# Fitting an antibody to a bacterial A/B barrel protein

The target was a bacterial stress-response A/B barrel domain-containing protein: MLETGPVGKVRNACKRCKIGLEMLVHIVCWKYTPETTPAQREEHIARLRVLPNIIPNIVSFEVGADVLHLERSFDTGLVVKYPDRADLDLYTDHPEHQKVAALGKEIADKVVSVDFFV

The starting design was an antibody Fv: VH: EVQLVQSGAEVKKPGESLKISCKGSGYFFNFASIGWVRQMPGKGLEWMGDIKLKNSKTTYSEKFKVQVTISADKSISTAYLQWSSLKASDTAMYYCARIRWFYDSDYKYVLEYWGQGTLVTVSS VL: DIVMTQTPLSLSVTPGQPASISCRSSQSLVDDRGKNYLHWYLQKPGQSPQLLIYKASILDSGVPDRFSGSGSGTDFTLKISRVEAEDVGVYYCSQSLQSPLTFGQGTKVEIK

The predicted pose of the binder on its target:
């Protein structure tokens, strides 16, 4: 049975705590150029994997090479979760991220991303 | 881990040609972009242009586009700055720098690592 | 071309004291997303320039936190909270909002 009356700040605080803990999911996929060697792809992934060790406030960080190799598949995928938009912005602007992101842009034909709350 | 090593100092006479080099190291240097910057004696910095090594696409400052040629040989990780006919007013320090493109832009960047410079002296 | 004007052109600072350098652009350096494309470089005596600050306020890796950048639009400031001997050199602001990239005239910082 749902009570809509004023449970005071405790009920509203608990409801906002449950709803207010939004996570921001950041997904990036790379399709490398034909000139990008397999060893260079592995080095790009290795450099991405360093970022959570030096950039704070990352909830989870996963990156890896595609295993299905379908016509629609990209080559490398990344999924990162942050507590909020401010932490995504800190990650985005961090100089070490900027270096790896610039690299990814140079060695890929296509980069796609999506960012959403969960 | 990126190093840019430029060719040595040059002493030239007006009318002579010159090609100076900027050799980079780094695991991904075949994808690098290089900018060229002039510093006249006792003066500030002037952007001359840039090149993407992967496709040799260049952008020039209007001031310099008829005075110099920017080129690259990605097989040896090298960018070049070249004059067909030097003038005394070309006396300056010339820097190459590795470009870092901003993640959120297709055409904006900073010059993140600089070579040691090549001093070019043009006098009669 | 976007003209970048620095003041002062020269600055003598007692060790441990703050320093402040102003940079003004002839037009706004803000892009459509509200980001400022103003950067700061330091050229130490006898050395190549090095990147200090990008996008007005972000310190590049390895830059000491006594450096800070602020400002927006056409007016920007670099501050050194406590000047040290290694901070001497010429400071240049630069814009990369549009081609050609342009630099300020430089501000020479000396220790007194």
């Amino acid at each position: 049975m749902l009570e809509t009356g004023p449970v005071g700040k405790v009920r509203n605080a608990c409801k906002r705590c449950k709803i207010g803990l939004e996570m921001l999911v950041h997904i990036v996929c790379w399709k490398y150029t034909p000139e990008t060697t397999p060893a260079q792809r592995e080095e790009h992934i290795a450099r991405l994997r360093v970022l959570p060790n030096i950039i704070p406030n990352i909830v989870s960080f996963e990156v890896g090479a595609d295993v299905l190799h379908l016509e629609r598949s990209f080559d490398t995928g990344l999924v990162v979760k942050y507590p909020d938009r401010a932490d995504l912005d800190l990650y985005t602007d961090h100089p070490e991220h900027q270096k790896v992101a610039a690299l990814g842009k140079e060695i890929a034909d296509k980069v796609v991303s999506v960012d959403f709350f969960v | 881990e990126v190093q840019l090593v430029q060719s040595g100092a040059e002493v030239k006479k007006p009318g002579e040609s010159l090609k100076i080099s900027c050799k980079g190291s780094g695991y991904f240097f075949n994808f690098a972009s290089i900018g060229w910057v002039r510093q006249m004696p006792g003066k500030g910095l002037e952007w001359m242009g840039d090149i993407k090594l992967k496709n040799s696409k260049t952008t020039y400052s209007e001031k310099f586009k008829v005075q110099v040629t920017i080129s690259a040989d990605k097989s040896i990780s090298t960018a070049y700055l070249q004059w067909s006919s030097l003038k005394a007013s070309d006396t300056a320090m010339y820097y190459c720098a590795r470009i870092r493109w901003f993640y959120d832009s297709d055409y904006k960047y900073v010059l993140e690592y600089w070579g040691q410079g090549t001093l070019v002296t043009v006098s009669s | 071309d976007i003209v970048m004007t620095q003041t002062p052109l020269s600055l003598s600072v007692t060790p441990g004291q703050p320093a402040s350098i102003s940079c003004r652009s002839s037009q706004s350096l803000v892009d459509d997303r509200g980001k400022n494309y103003l950067h700061w470089y330091l050229q130490k005596p006898g050395q190549s320039p090095q990147l200090l600050i990008y996008k007005a306020s972000i310190l590049d890796s390895g830059v000491p936190d006594r450096f800070s950048g602020s400002g927006s639009g056409t007016d920007f400031t670099l501050k050194i909270s406590r000047v040290e001997a290694e901070d001497v050199g010429v400071y240049y602001c630069s814009q990369s909002l549009q081609s050609p990239l342009t630099f300020g005239q430089g501000t020479k910082v000396e220790i007194k």

The site was mostly helical, running from target Asp89 to Ala108, with a neighbouring patch around Thr33 to Gln40. Heavy-chain CDR-H1 lay against target Gln40, Leu103 and Ile107, CDR-H3 reached from Thr92 to Lys105, and the light chain met Asp93 to Gln98.

Numbering is sequential along each chain, and residues given without a chain are the target's. All the structures and binding effects we will discuss, however plausible, were computed and never measured. Each variant was made from, and compared with, the best design so far: the working design.

## 1. Heavy-chain F28L+R100N+S105Y

With heavy-chain F28L+R100N+S105Y, predicted affinity fell sharply. Heavy-chain Phe28 had rested against target Gln40, Glu43, Arg47, Leu103 and Ile107, heavy-chain Arg100 had met Gln98 and Lys99, and heavy-chain Ser105 had made a backbone hydrogen bond to Lys105. The variant could not be placed reliably, and no single change could be blamed.

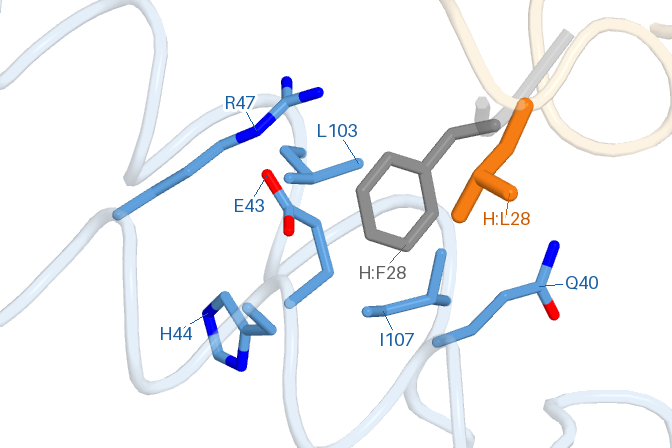
Heavy-chain F28L is overlaid on the earlier pose, with the old side chain gray, the new one orange, and target residues including Gln40, Leu103 and Ile107 blue. The close-ups each come from a single predicted structure, whose polar contacts are dashed; the text follows the consensus of the predictions, so the two can differ.

## 2. Heavy-chain R100H

Heavy-chain R100H alone was predicted to bind far worse. The arginine had packed against target Gln98 and Lys99 despite sharing the lysine's charge, while histidine gave no dependable pose. Perhaps arginine's reach mattered more than the repulsion.

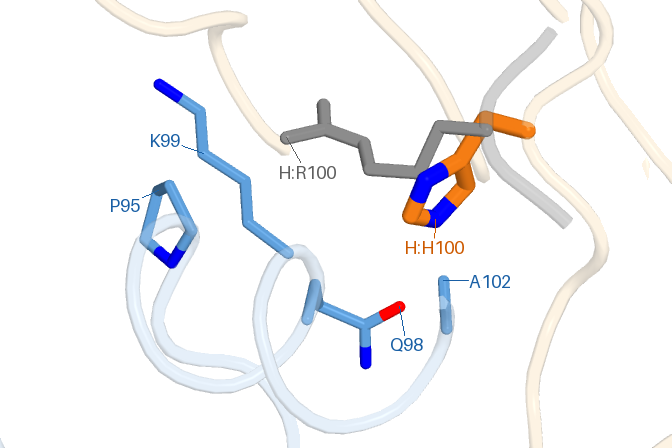
Heavy-chain R100H is shown with target Pro95, Gln98, Lys99 and Ala102.

## 3. Heavy-chain Y103P

Heavy-chain Y103P improved predicted binding and entered the working design. Tyrosine had touched target Thr92, His97 and Ala101; proline sat against Gln98 and Ala101. Light-chain Lys55 gained a salt bridge to Asp93, while heavy-chain Phe102 lost its backbone hydrogen bond to Lys105. A compact residue may have let the loop settle better against the helix.

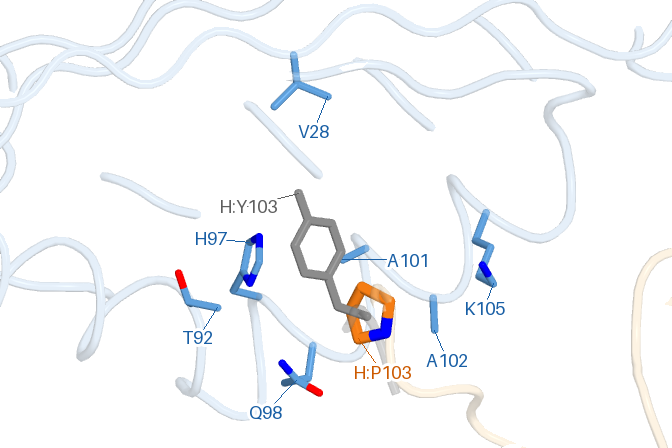
Heavy-chain Y103P is shown with target Thr92, His97, Gln98 and Ala101.

## 4. Heavy-chain W101P

Heavy-chain W101P was predicted to stabilize the complex and was kept. Tryptophan had only grazed target Ala102, Lys105 and Glu106, whereas proline packed against the first two. Heavy-chain Phe31 picked up Thr33, and heavy-chain Arg100 gained Ala102 and lost its close approach to the charge of Lys99. Proline restricts the backbone, so it plausibly held a loop shape suited to this surface.

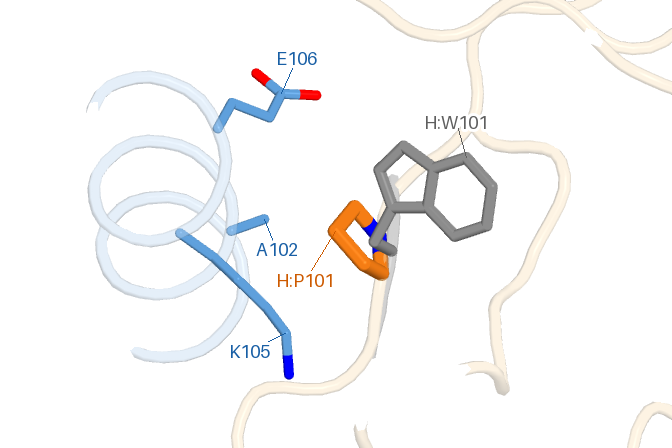
Heavy-chain W101P appears beside target Ala102, Lys105 and Glu106.

## 5. Heavy-chain F28P+K57E and light-chain D60E

Predicted affinity rose with heavy-chain F28P+K57E and light-chain D60E, and all three were carried forward. Of the phenylalanine's contacts, proline retained only target Leu103. Heavy-chain Tyr27 left Gln40 and Glu43 for Leu103 and Glu106, hydrogen bonding to the latter.

Heavy-chain position 57 had no lasting contact before or after, and light-chain position 60 went from brushing Pro95 to brushing Lys99. The CDR-H1 rearrangement was a tempting explanation, but none of these changes was tested alone.

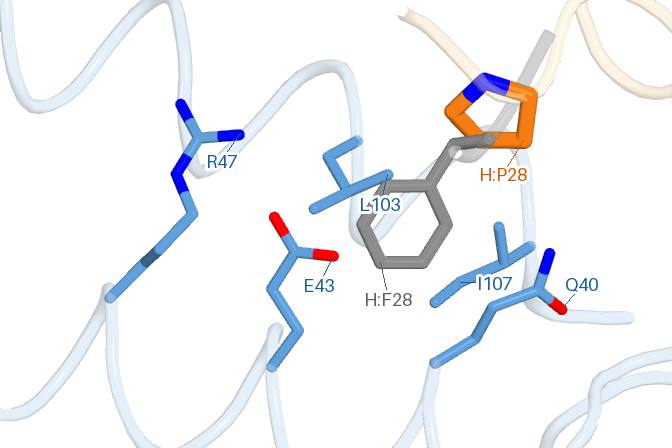
Heavy-chain F28P is shown with target Gln40, Glu43, Arg47, Leu103 and Ile107.

## 6. Heavy-chain D104E

Heavy-chain D104E left predicted binding essentially unchanged and was not kept. Either acid sat near the like charge of target Asp93. A new backbone hydrogen bond from heavy-chain Pro103 to Lys105 brought no evident benefit.

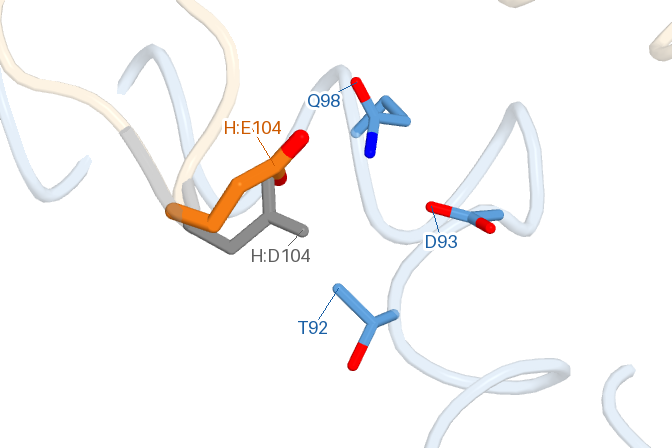
Heavy-chain D104E appears beside target Thr92, Asp93 and Gln98.

## 7. Heavy-chain Y27L+S33Y and light-chain K55R

Together, heavy-chain Y27L+S33Y and light-chain K55R were predicted to destabilize the complex greatly. Leucine lost the original tyrosine's packing against target Leu103 and Glu106, along with its hydrogen bond. Heavy-chain position 33 remained peripheral, and light-chain Arg55 preserved the salt bridge to Asp93. Losing heavy-chain Tyr27 probably contributed, though this variant could not separate the effects.

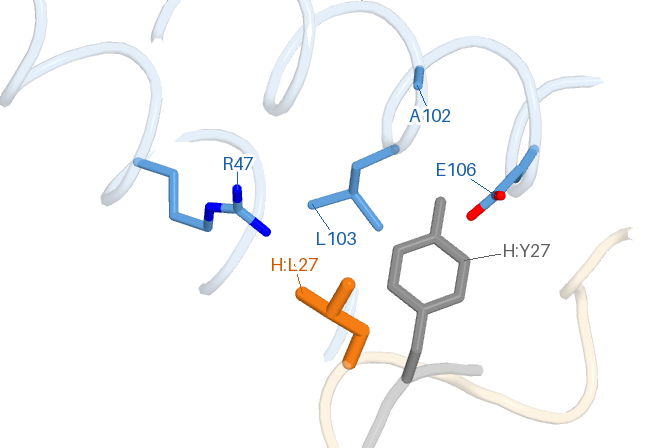
Heavy-chain Y27L is shown with target Arg47, Ala102, Leu103 and Glu106.

## 8. Heavy-chain P103S

Predicted affinity held about level with heavy-chain P103S, so proline stayed. Serine replaced packing against target His97, Gln98 and Ala101 with backbone and side-chain hydrogen bonds to Gln98. Heavy-chain Tyr27 also gained a hydrogen bond to the Leu103 backbone. These polar contacts apparently offset the lost packing.

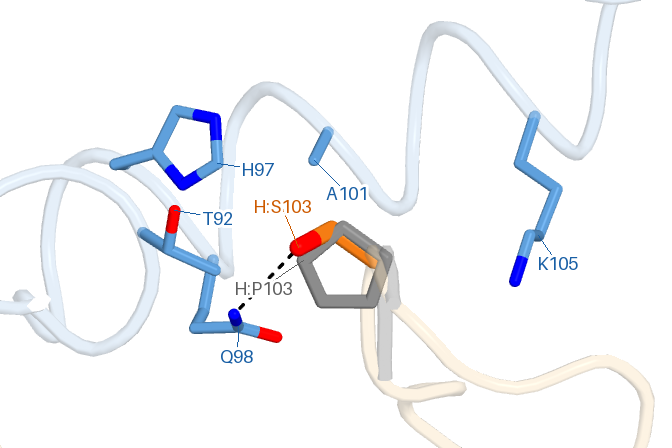
Heavy-chain P103S appears beside target His97, Gln98 and Ala101.

## 9. Heavy-chain D106I

Heavy-chain D106I reduced predicted binding. By now the aspartate only skimmed target Lys105, as did isoleucine, so direct contacts did not explain the loss. Longer-range attraction to the lysine may have counted.

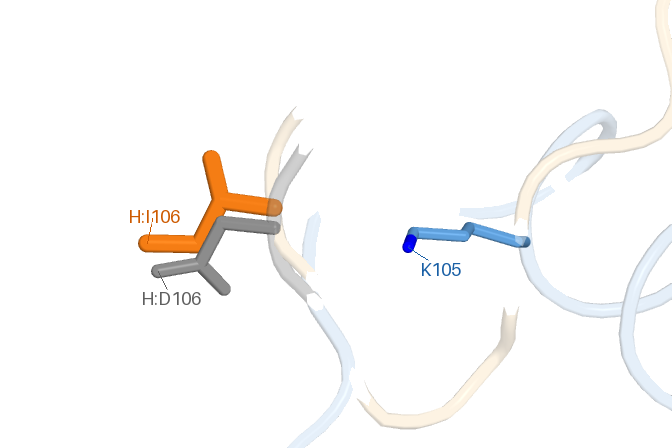
Heavy-chain D106I is shown with target Lys105.

## 10. Heavy-chain P103N

With heavy-chain P103N, predicted affinity fell steeply. Packing against target His97, Gln98 and Ala101 gave way to a backbone hydrogen bond to Lys105. Heavy-chain Asp106 gained a salt bridge to Lys105, and heavy-chain Asp104 no longer crowded Asp93, but neither rescued the variant. Unlike serine, asparagine made no bonds to Gln98, which may explain the difference.

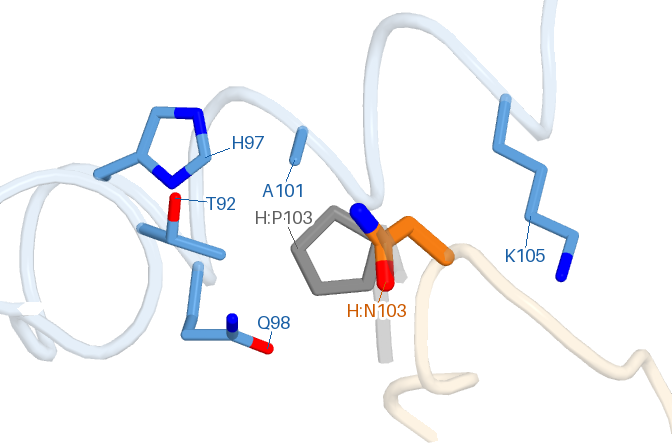
Heavy-chain P103N appears beside target His97, Gln98, Ala101 and Lys105.

## 11. Light-chain I58H

Light-chain I58H was predicted to bind about equally well and was not adopted. Both side chains leaned against target Asp93, suggesting some tolerance for different chemistry there.

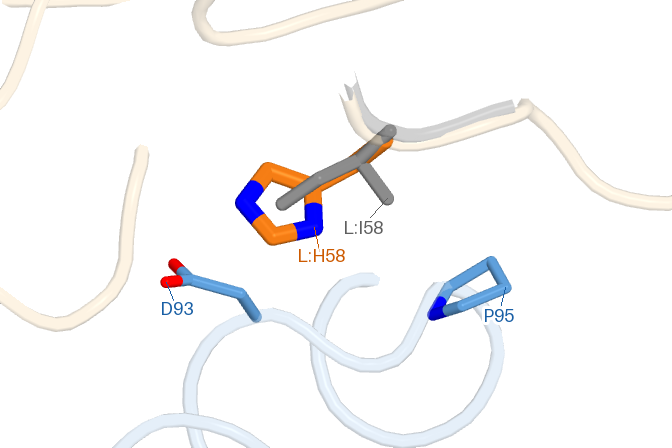
Light-chain I58H is shown with target Asp93 and Pro95.

## 12. Heavy-chain P101S

Heavy-chain P101S greatly reduced predicted binding. Serine scarcely reached target Ala102 and Lys105, where proline had packed. Heavy-chain Tyr27 lost its hydrogen bond to Glu106, and heavy-chain Phe31 lost Thr33. Heavy-chain Lys54 gained hydrogen bonds to the target backbone and heavy-chain Phe102 met Gln98, but these did not compensate. Small size alone seemed insufficient without proline's ring.

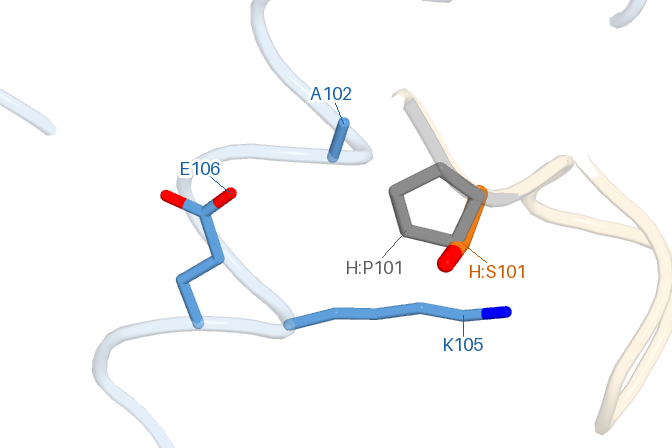
Heavy-chain P101S appears beside target Ala102, Lys105 and Glu106.

## 13. Heavy-chain F31K+P101Y+P103Y

The variant with heavy-chain F31K+P101Y+P103Y was predicted to bind much worse. Lysine traded phenylalanine's packing against target Thr33, Glu35, Glu106 and Ile107 for a salt bridge to Glu35. Heavy-chain Tyr101 made only glancing contacts, although heavy-chain Tyr103 packed against Thr92, His97 and Ala101 and heavy-chain Phe29 joined the interface. Any of the three changes could have contributed.

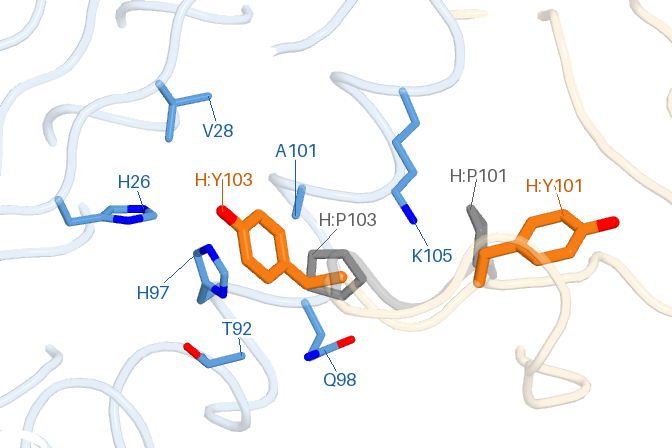
Heavy-chain P101Y+P103Y is shown with target Thr92, His97, Gln98, Ala101 and Lys105.

## 14. Heavy-chain F102N+P103W and light-chain S61E

Heavy-chain F102N+P103W with light-chain S61E was predicted to destabilize the complex severely. In the working design, heavy-chain Phe102 again had its backbone hydrogen bond to target Lys105, heavy-chain Pro103 lay against the helix, and light-chain Ser61 hydrogen bonded to Glu96. No trustworthy pose emerged, so crowding by tryptophan and repulsion between glutamates remained guesses.

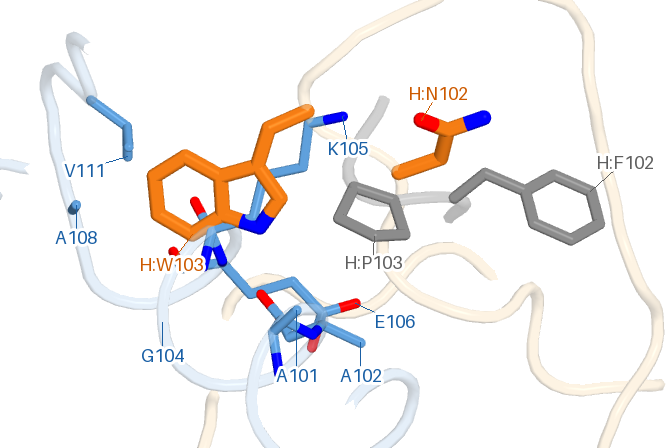
Heavy-chain F102N+P103W is overlaid on the earlier pose beside target Ala101, Ala102, Lys105 and Glu106.

## 15. Heavy-chain D104S

Predicted affinity fell sharply with heavy-chain D104S. Removing a negative charge near target Asp93 might have looked helpful, yet the variant had no reliable pose. The contacts did not explain this; since glutamate was tolerated, an acid may have supported the loop itself.

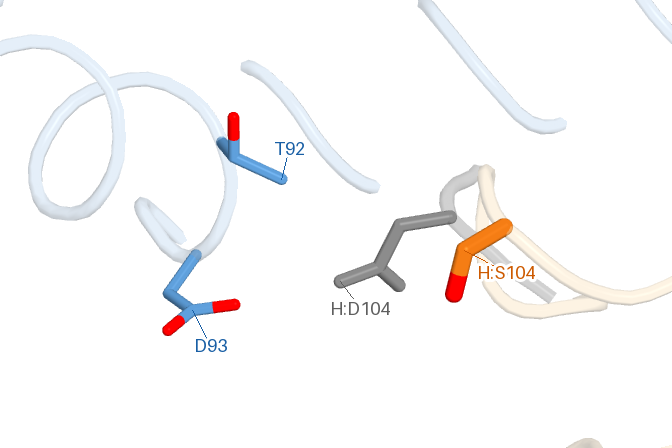
Heavy-chain D104S appears beside target Thr92 and Asp93.

## 16. Heavy-chain Y27N

Heavy-chain Y27N was predicted to bind worse. Tyrosine had covered target Leu103 and hydrogen bonded to Glu106, while asparagine merely brushed Gln40. Like leucine earlier, it probably could not replace a long ring with a hydroxyl tip.

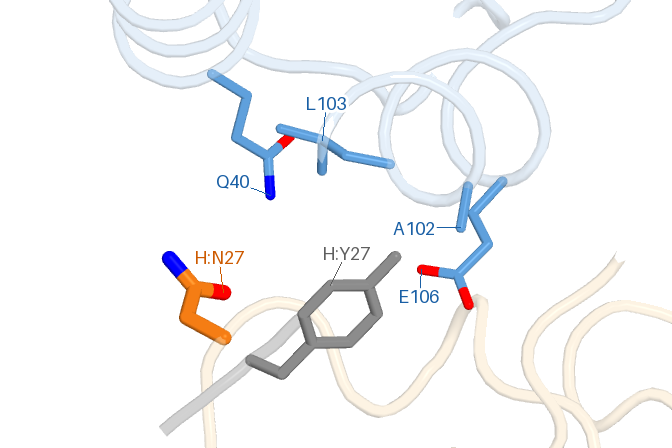
Heavy-chain Y27N is shown with target Gln40, Leu103 and Glu106.

## 17. Heavy-chain P101W

Restoring tryptophan through heavy-chain P101W strongly reduced predicted binding. Packing against target Ala102 and Lys105 dwindled to a light touch, and heavy-chain Pro103 lost His97. With both larger and smaller replacements faring poorly, proline's shape again seemed important.

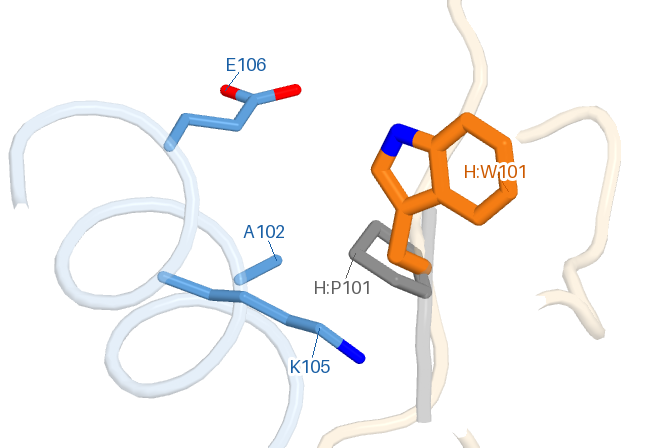
Heavy-chain P101W appears beside target Ala102, Lys105 and Glu106.

## What the predictions favored

The best design was variant 5, carrying heavy-chain F28P+K57E+W101P+Y103P and light-chain D60E: VH: EVQLVQSGAEVKKPGESLKISCKGSGYPFNFASIGWVRQMPGKGLEWMGDIKLKNSETTYSEKFKVQVTISADKSISTAYLQWSSLKASDTAMYYCARIRPFPDSDYKYVLEYWGQGTLVTVSS VL: DIVMTQTPLSLSVTPGQPASISCRSSQSLVDDRGKNYLHWYLQKPGQSPQLLIYKASILESGVPDRFSGSGSGTDFTLKISRVEAEDVGVYYCSQSLQSPLTFGQGTKVEIK

It was predicted to bind far better than the start, with a confidently modelled interface.

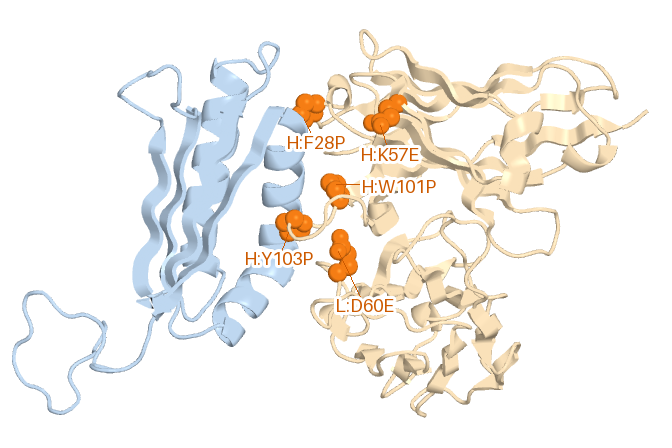
The final complex is shown with the target pale blue, the binder pale orange, and side chains that differ from the start as orange spheres.

The predictions favored compact CDR-H3 residues against the target helix from His97 to Lys105: proline at heavy-chain 101, and proline or serine at heavy-chain 103. Around them, they preferred heavy-chain Arg100, an acid at heavy-chain 104, and heavy-chain Asp106. In CDR-H1, aromatic heavy-chain Tyr27 and Phe31 covered target Leu103, Glu106 and Ile107, though only the tyrosine was tested alone.

Charge pairs completed the modelled interface, with heavy-chain Arg98 meeting target Glu106, light-chain Lys35 meeting Asp89 and Asp93, and light-chain Lys55 meeting Asp93. Their separate contributions were not tested.

The predictions argued against serine or tryptophan at heavy-chain 101, asparagine or large rings at heavy-chain 103, and removing a charged residue merely because the target had a like charge nearby.